A tryptophan on one of the target's helices is the landmark of this binding site, with tyrosine and phenylalanine rings for neighbors and a stretch of leucines and arginines nearby. The target is a tail assembly chaperone from Kostyavirus, possibly a single domain of it, and the binder is an 88-residue minibinder.

Target sequence: MELPGSHHQGARGRGPKLLEAVRLLREYAAEIEVDLALKNIDIFDWYNFTKRKDGAPKLSSRRLLNIVYGGLDDKSVTKTAMREGDWSPEEYAQAATVNELRLLRADQAAISGRSFDVNLMKSPAQLKAEMEESQVKSRIQERISKQLNKGRR

Starting binder sequence: SPGKTPAELQREALYLGRYGRLLLEYGQDASSDDIFEVLQEIVKTSDDPEVRANFLDNLLKAAEKKSPEFQKNVQEAVARMKAELAAQ

In silico complex, binder last:
């Protein structure tokens, strides 16, 4: 994200990035508070405009945004909420490794005339997409059935 | 539908002010259209008409200390935001 220190680009380009920052801080305020607290940072120093002895902000907007966008672990509460509970990039990489090993075991079993249930790992996002696809198919089948029965009357 | 307490309204006003501070800190090169879009998001922090109106008036006052171009863009965006809220 390019909010602080952005180049002299068109004013229109800065508005969308500022909008995203405001949305982030509004929508995930509770999660951000938790993640900052784990770093011994009180988000209310930002909300209350708390100052240090030298008059500088105790938690500046620049520092807050840098921590949230660049300083949070991929498994942080905020990042997890932004992914809607889906796997982090690391978890995707680990699952890909496991799935390749399971496919190798299936290939080895087939060579020896045996079977092996691959049971590949699926992410929360993949499971959600499959559930939504199943629900769409069910609604389509219901509409077709209603039209056929309506035509028989 | 329960009315909000004075403490709850004060908390909402505080949050609005801090989100508005981001606009003042980083929005100086933004168009009035972009500022208006940011204001639409910020005002979701409170549904109270007086809290919203006080926020917009305070933002106008704070913008007076900024460049003339930014002050003009804030004035235009605030006028649009006030009109949108009045139409609700």

All the structures and binding effects described here come from computation, and none has been measured.

In the starting model, the binder's first helix lies across that tryptophan, W46, and the target's F44, Y47 and F49, using L14, Y15, R18, Y19, R21 and L22. Its second helix brings V38 against the target's L18 and L19, and E41 up to the target's R23 and R26. Each round makes a mutation in the current lead, which at first is the starting design, and compares the two.

Round 1 makes D29L, which is predicted to weaken binding greatly. The binder's D29 sits in the loop between the first two helices and has no steady contact with the target, yet the leucine variant cannot be placed on the target with confidence. No lost contact explains this. Aspartate often stabilizes turns by hydrogen bonding to nearby backbone, so it may be shaping the loop. The mutation is dropped.

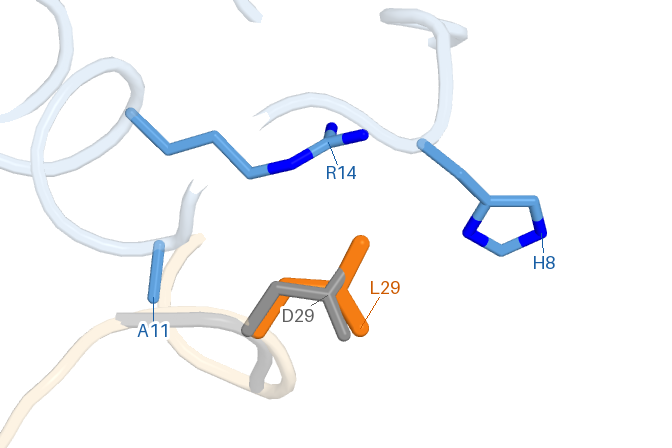
D29L, with the variant laid onto the earlier design's pose near target H8, A11 and R14; in the close-ups the old side chain is gray, the new one orange and the target's residues blue. In every panel, a dashed line is a polar contact in that particular model; only those that persist from model to model count as bonds in the text.

Round 2 tries D34H, and predicted binding is sharply reduced. In the current lead, D34 on the second helix rests against the target's G15, whereas the histidine variant has no reliable binding mode. With the target's R12 and R14 in the neighborhood, losing a negative charge may be costly, or the ring may fit poorly. Aspartate stays.

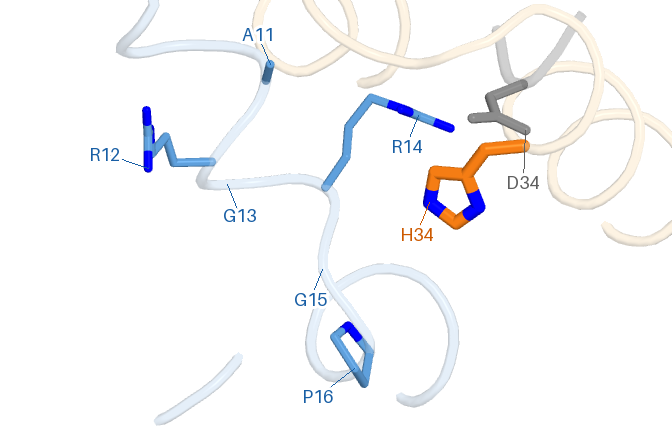
D34H beside target R12, G13, R14, G15 and P16.

In round 3, D34E is predicted to strengthen binding. Glutamate keeps the contact with the target's G15 and adds a salt bridge to the target's R12. It has the same charge as aspartate and is one methylene longer, which plausibly lets it reach the arginine. Taken with the histidine result, this suggests that the position suits a flexible acid. The D34E variant becomes the current lead.

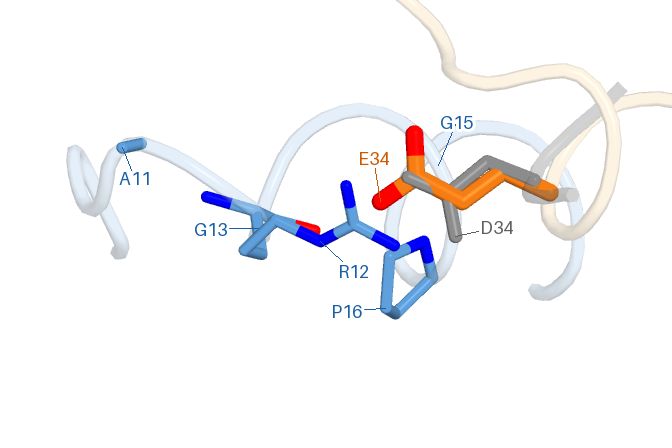
D34E with target A11, R12, G13, G15 and P16.

With Y19L in round 4, predicted binding is essentially unchanged. The binder's Y19, on the first helix, lies against the target's L25, R26, W46 and Y47 and hydrogen bonds to Y47. The smaller leucine, which has no hydroxyl, touches only R26. The contacts do not explain why so much can be given up so cheaply, a reminder that a well-connected residue need not be essential. The current lead keeps its tyrosine.

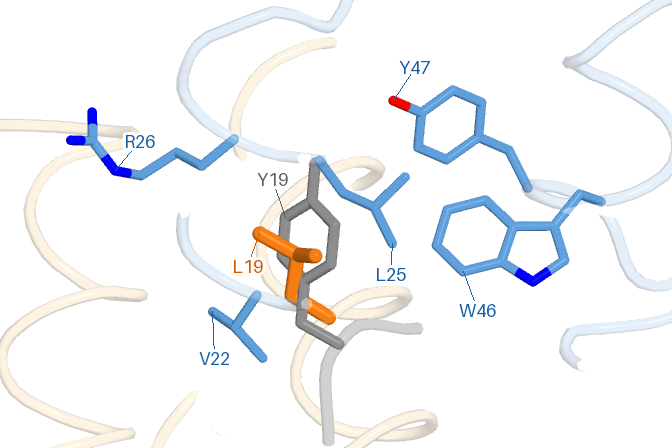
Y19L among target V22, L25, R26, W46 and Y47.

Round 5 brings E41Q, which is expected to hurt badly. On the second helix, E41 lies against the target's L19, V22 and R23 and forms salt bridges with R23 and R26, although it is also close to the target's like-charged E27. Glutamine retains contact with L19 and has a backbone hydrogen bond to R26, but the salt bridges are gone. The binder also shifts, and its L22 leaves the target's W46. Because the two side chains are almost the same size, the missing charge is the likely cause. E41 is retained.

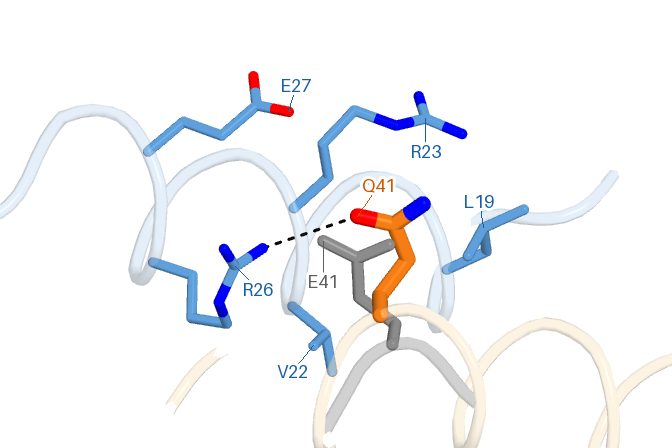
E41Q facing target L19, V22, R23, R26 and E27.

Round 6 makes Y15R, and predicted binding is improved. The tyrosine, on the first helix, lay against the target's F44 and Y47. Arginine gives up F44, stays on Y47 and donates a hydrogen bond to the backbone of the target's R26. Elsewhere, the binder's Y19 loses its hydrogen bond to Y47. A long, flexible side chain can rest on a ring while its polar tip finds a partner, and that combination may account for the gain. Y15R joins D34E in the current lead.

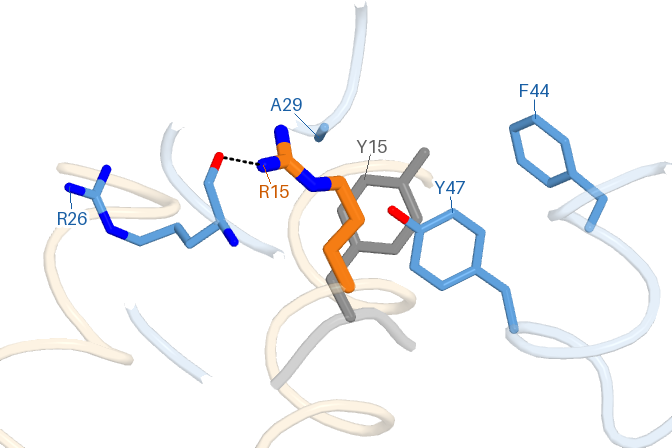
Y15R with target R26, A29, F44 and Y47.

L23R, in round 7, is predicted to weaken binding severely. The binder's L23 on the first helix makes a hydrophobic contact with the target's L18, and with arginine there the model finds no convincing placement for the binder. A probable reason is that the charged group is pushed into a nonpolar patch with nothing to offset the loss of water. Leucine remains.

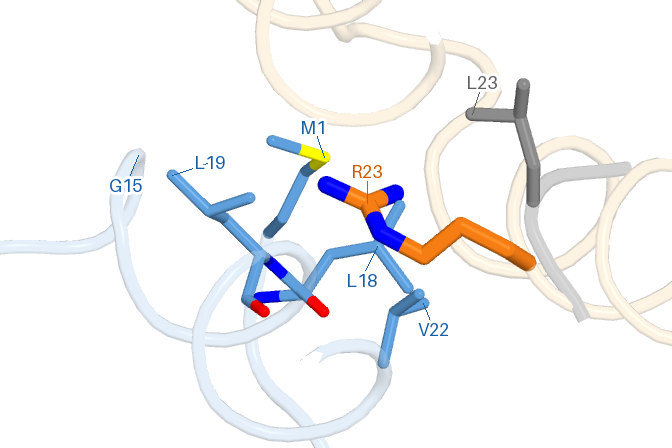
L23R, with the variant laid onto the earlier design's pose, near target M1, G15, L18, L19 and V22.

In round 8, E50K leaves predicted binding about where it was. Position 50 is on the binder's third helix, and neither glutamate nor lysine makes a lasting contact with the target. Even a charge reversal appears to matter little away from the interface. It is not carried forward.

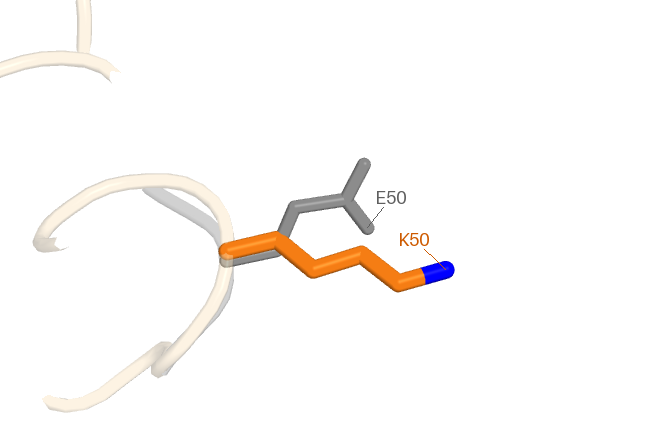
E50K, with no target residue close enough to be drawn.

Round 9 tests V38I, with no real change in predicted binding. Like valine, isoleucine reaches from the second helix to the target's L18 and L19. Around it, the binder's Y26 gains contact with the target's L18 while the binder's L23 loses it. The patch seems to accept either branched hydrophobic residue, with the extra carbon merely rearranging the packing. The current lead keeps valine.

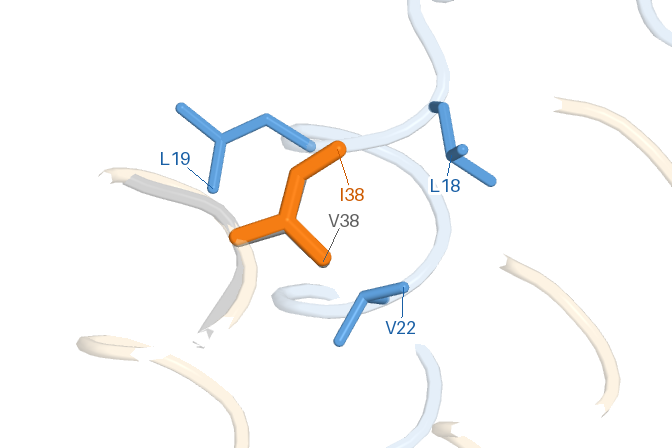
V38I against target L18, L19 and V22.

For L16M in round 10, predicted binding is unchanged. Although position 16 belongs to the first helix, which supplies much of the interface, neither leucine nor methionine engages the target steadily. Exchanging similar nonpolar side chains here offers the target nothing new, and the mutation is set aside.

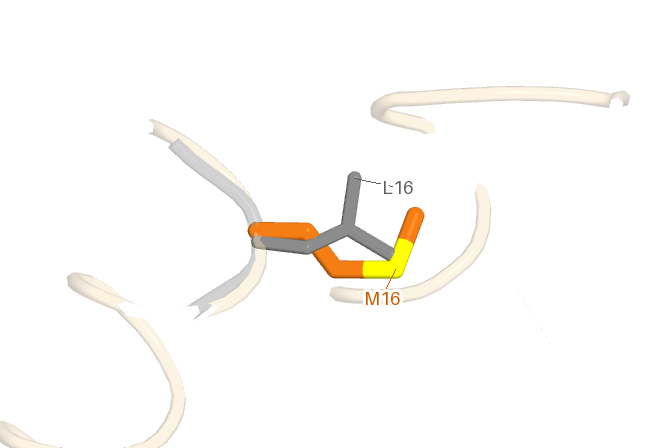
L16M, which has no target residue near enough to be shown.

Round 11 introduces E37P, which is expected neither to help nor to hurt. Glutamate and proline alike only graze the target's L19 from the second helix, while the binder's Y26 picks up a contact with the target's L65. Proline lacks the backbone NH that helical hydrogen bonding uses, so this tolerance is notable, and the contacts do not account for it. The current lead is unaltered.

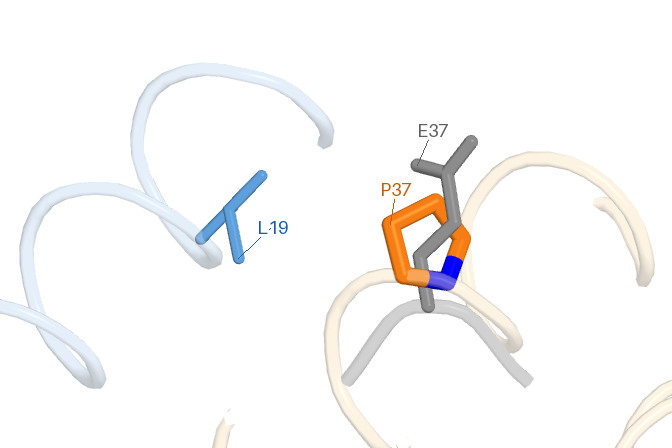
E37P next to target L19.

A30L, in round 12, makes little difference to predicted binding. Alanine in the binder's loop touches the target's M1, whereas the larger leucine lies against the target's R14 and G15. The binder's L23 also loses its contact with the target's L18. This looks like an exchange of contacts with no net benefit, and alanine stays.

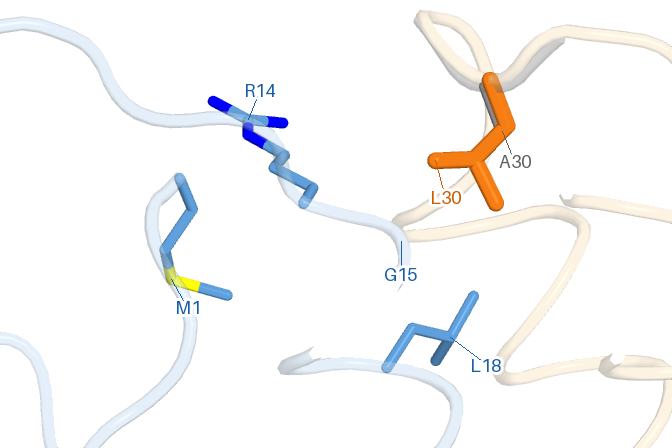
A30L with target M1, R14, G15 and L18.

In round 13 the mutation is R21K, and predicted binding holds steady. Both residues extend from the first helix onto the target's F49, and in the variant the binder's L14 also meets the target's N48. Arginine and lysine each offer a long aliphatic stem and a positive tip, either of which can suit an aromatic ring, so the guanidinium group itself seems dispensable. The current lead keeps R21.

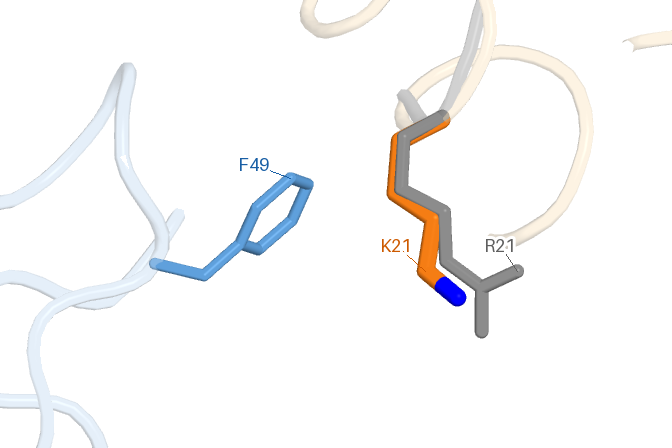
R21K beside target F49.

Round 14 makes Y26D, and predicted binding is much the same. In the current lead, Y26 at the end of the first helix rests on the target's L3, P4 and S61, while the short aspartate only brushes the target's L18. The tyrosine's partners have varied from one model to another, which suggests a loosely held edge of the interface where the ring contributes little. The mutation is not adopted.

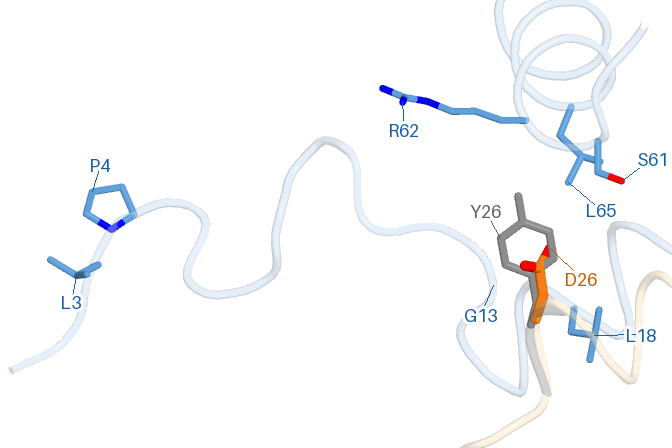
Y26D amid target L3, P4, G13, L18, S61, R62 and L65.

I42E, in round 15, is expected to hurt considerably. Isoleucine on the second helix makes only glancing contact with the target's V22, and glutamate has no steady partner on the target. The whole binder shifts, so that its L14 leaves the target's F44 and Y47 and its R15 leaves Y47. New contacts, from binder A13, Y19 and Y26 to target F49, V22 and L65 respectively, do not compensate. I42 may support the packing between the binder's own helices, which a charge would disturb. It stays in place.

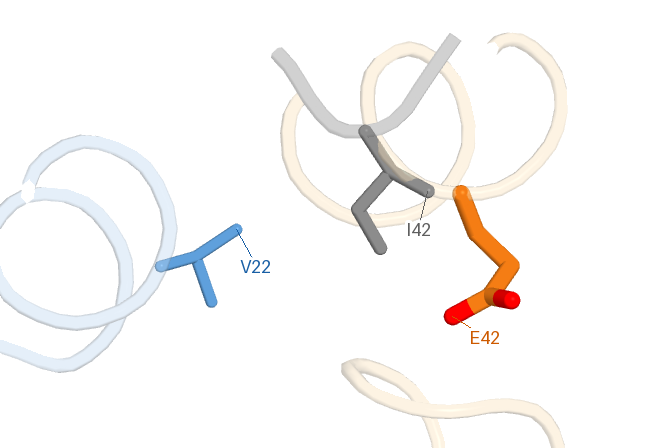
I42E near target V22.

Round 16 tries G27L, and predicted binding is greatly reduced. The glycine, in the loop just after the first helix, only skims the target's M1 and L18, and the leucine variant yields no trustworthy complex. Glycine can take backbone angles that other residues find difficult, so leucine may distort the turn, or there may simply be no room for it. Glycine is kept.

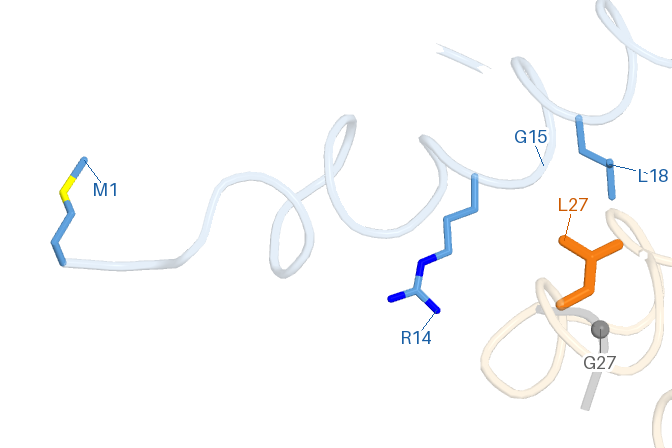
G27L with target M1, R14, G15 and L18.

With R15Q in round 17, predicted binding is effectively unchanged. Arginine lies on the target's Y47 and hydrogen bonds to the backbone of the target's R26. Glutamine also lies on Y47 but hydrogen bonds to that tyrosine instead, and the binder's R11 gains a salt bridge with the target's E33. This refines the reading of Y15R: positive charge seems unnecessary here, and what the two residues share is a flexible stem with a polar end. The current lead retains arginine.

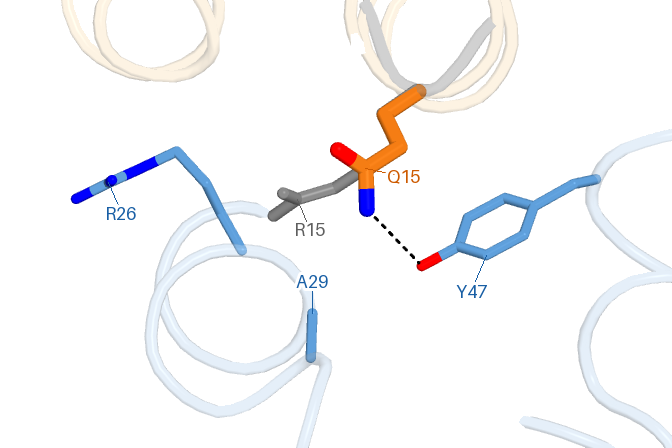
R15Q with target R26, A29 and Y47.

Round 18 makes E37L, which has no appreciable effect on predicted binding. Leucine, like glutamate, makes only marginal contact with the target's L19. Since an acid, a proline and a leucine all fare alike, this position on the second helix appears to have little say in the interface. The mutation is left out.

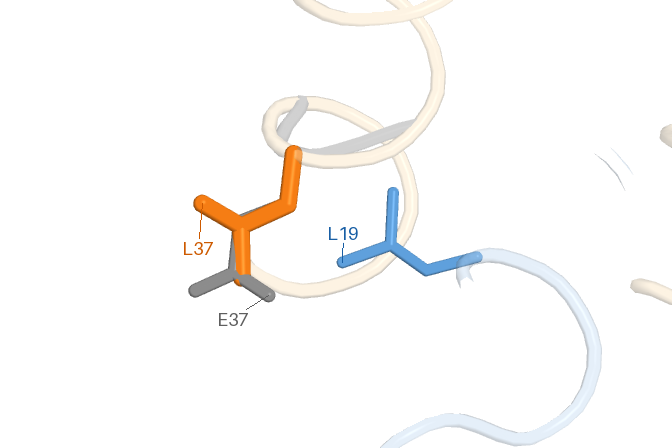
E37L alongside target L19.

The best design overall is the current lead, carrying Y15R/D34E. It is predicted to bind much more strongly than the starting design, and its interface is modelled with confidence.

Final binder sequence: SPGKTPAELQREALRLGRYGRLLLEYGQDASSDEIFEVLQEIVKTSDDPEVRANFLDNLLKAAEKKSPEFQKNVQEAVARMKAELAAQ

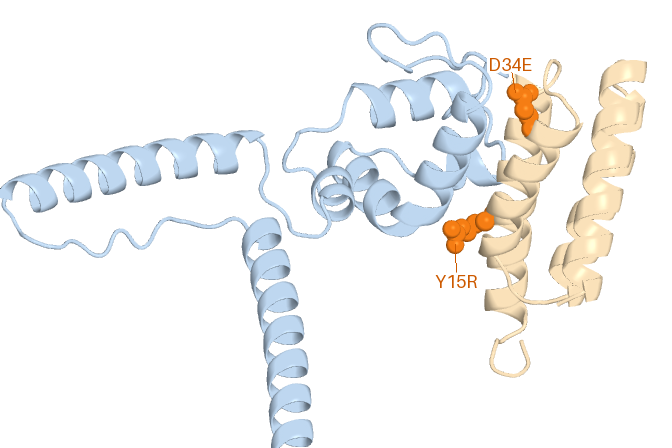
The whole final complex, with the target pale blue, the binder pale orange and the side chains that differ from the start as orange spheres.

The predictions favor a binder whose first helix covers the target's aromatic residues while its second helix answers the target's arginines. On the first helix, L14, R18, R21 and L22 together cover the target's F44, W46, Y47 and F49, and R18 and E25 hydrogen bond to the target's S61. Of these binder residues only R21 was varied, and lysine serves equally well. Position 15 does best with a flexible polar side chain, arginine or glutamine, that can lie on the target's Y47 and also make a hydrogen bond. The target's L18 and L19 favor nonpolar partners, with leucine at binder position 23 and valine or isoleucine at 38.

On the second helix, the predictions favor glutamate at 41, paired with the target's R23 and R26, and glutamate at 34. The salt bridge from E34 to the target's R12 is not a steady feature of the final model, so the preference is better supported than its explanation. Positions 16, 19, 26, 30, 37 and 50 tolerate the substitutions tried, without gain. The changes to avoid are neutralizing E41, putting histidine at 34, introducing charge in place of L23 or I42, and placing leucine at G27 or D29 in the loop. Several of those residues hardly touch the target, so the predictions also favor preserving the positions that appear to hold the binder's helices in place.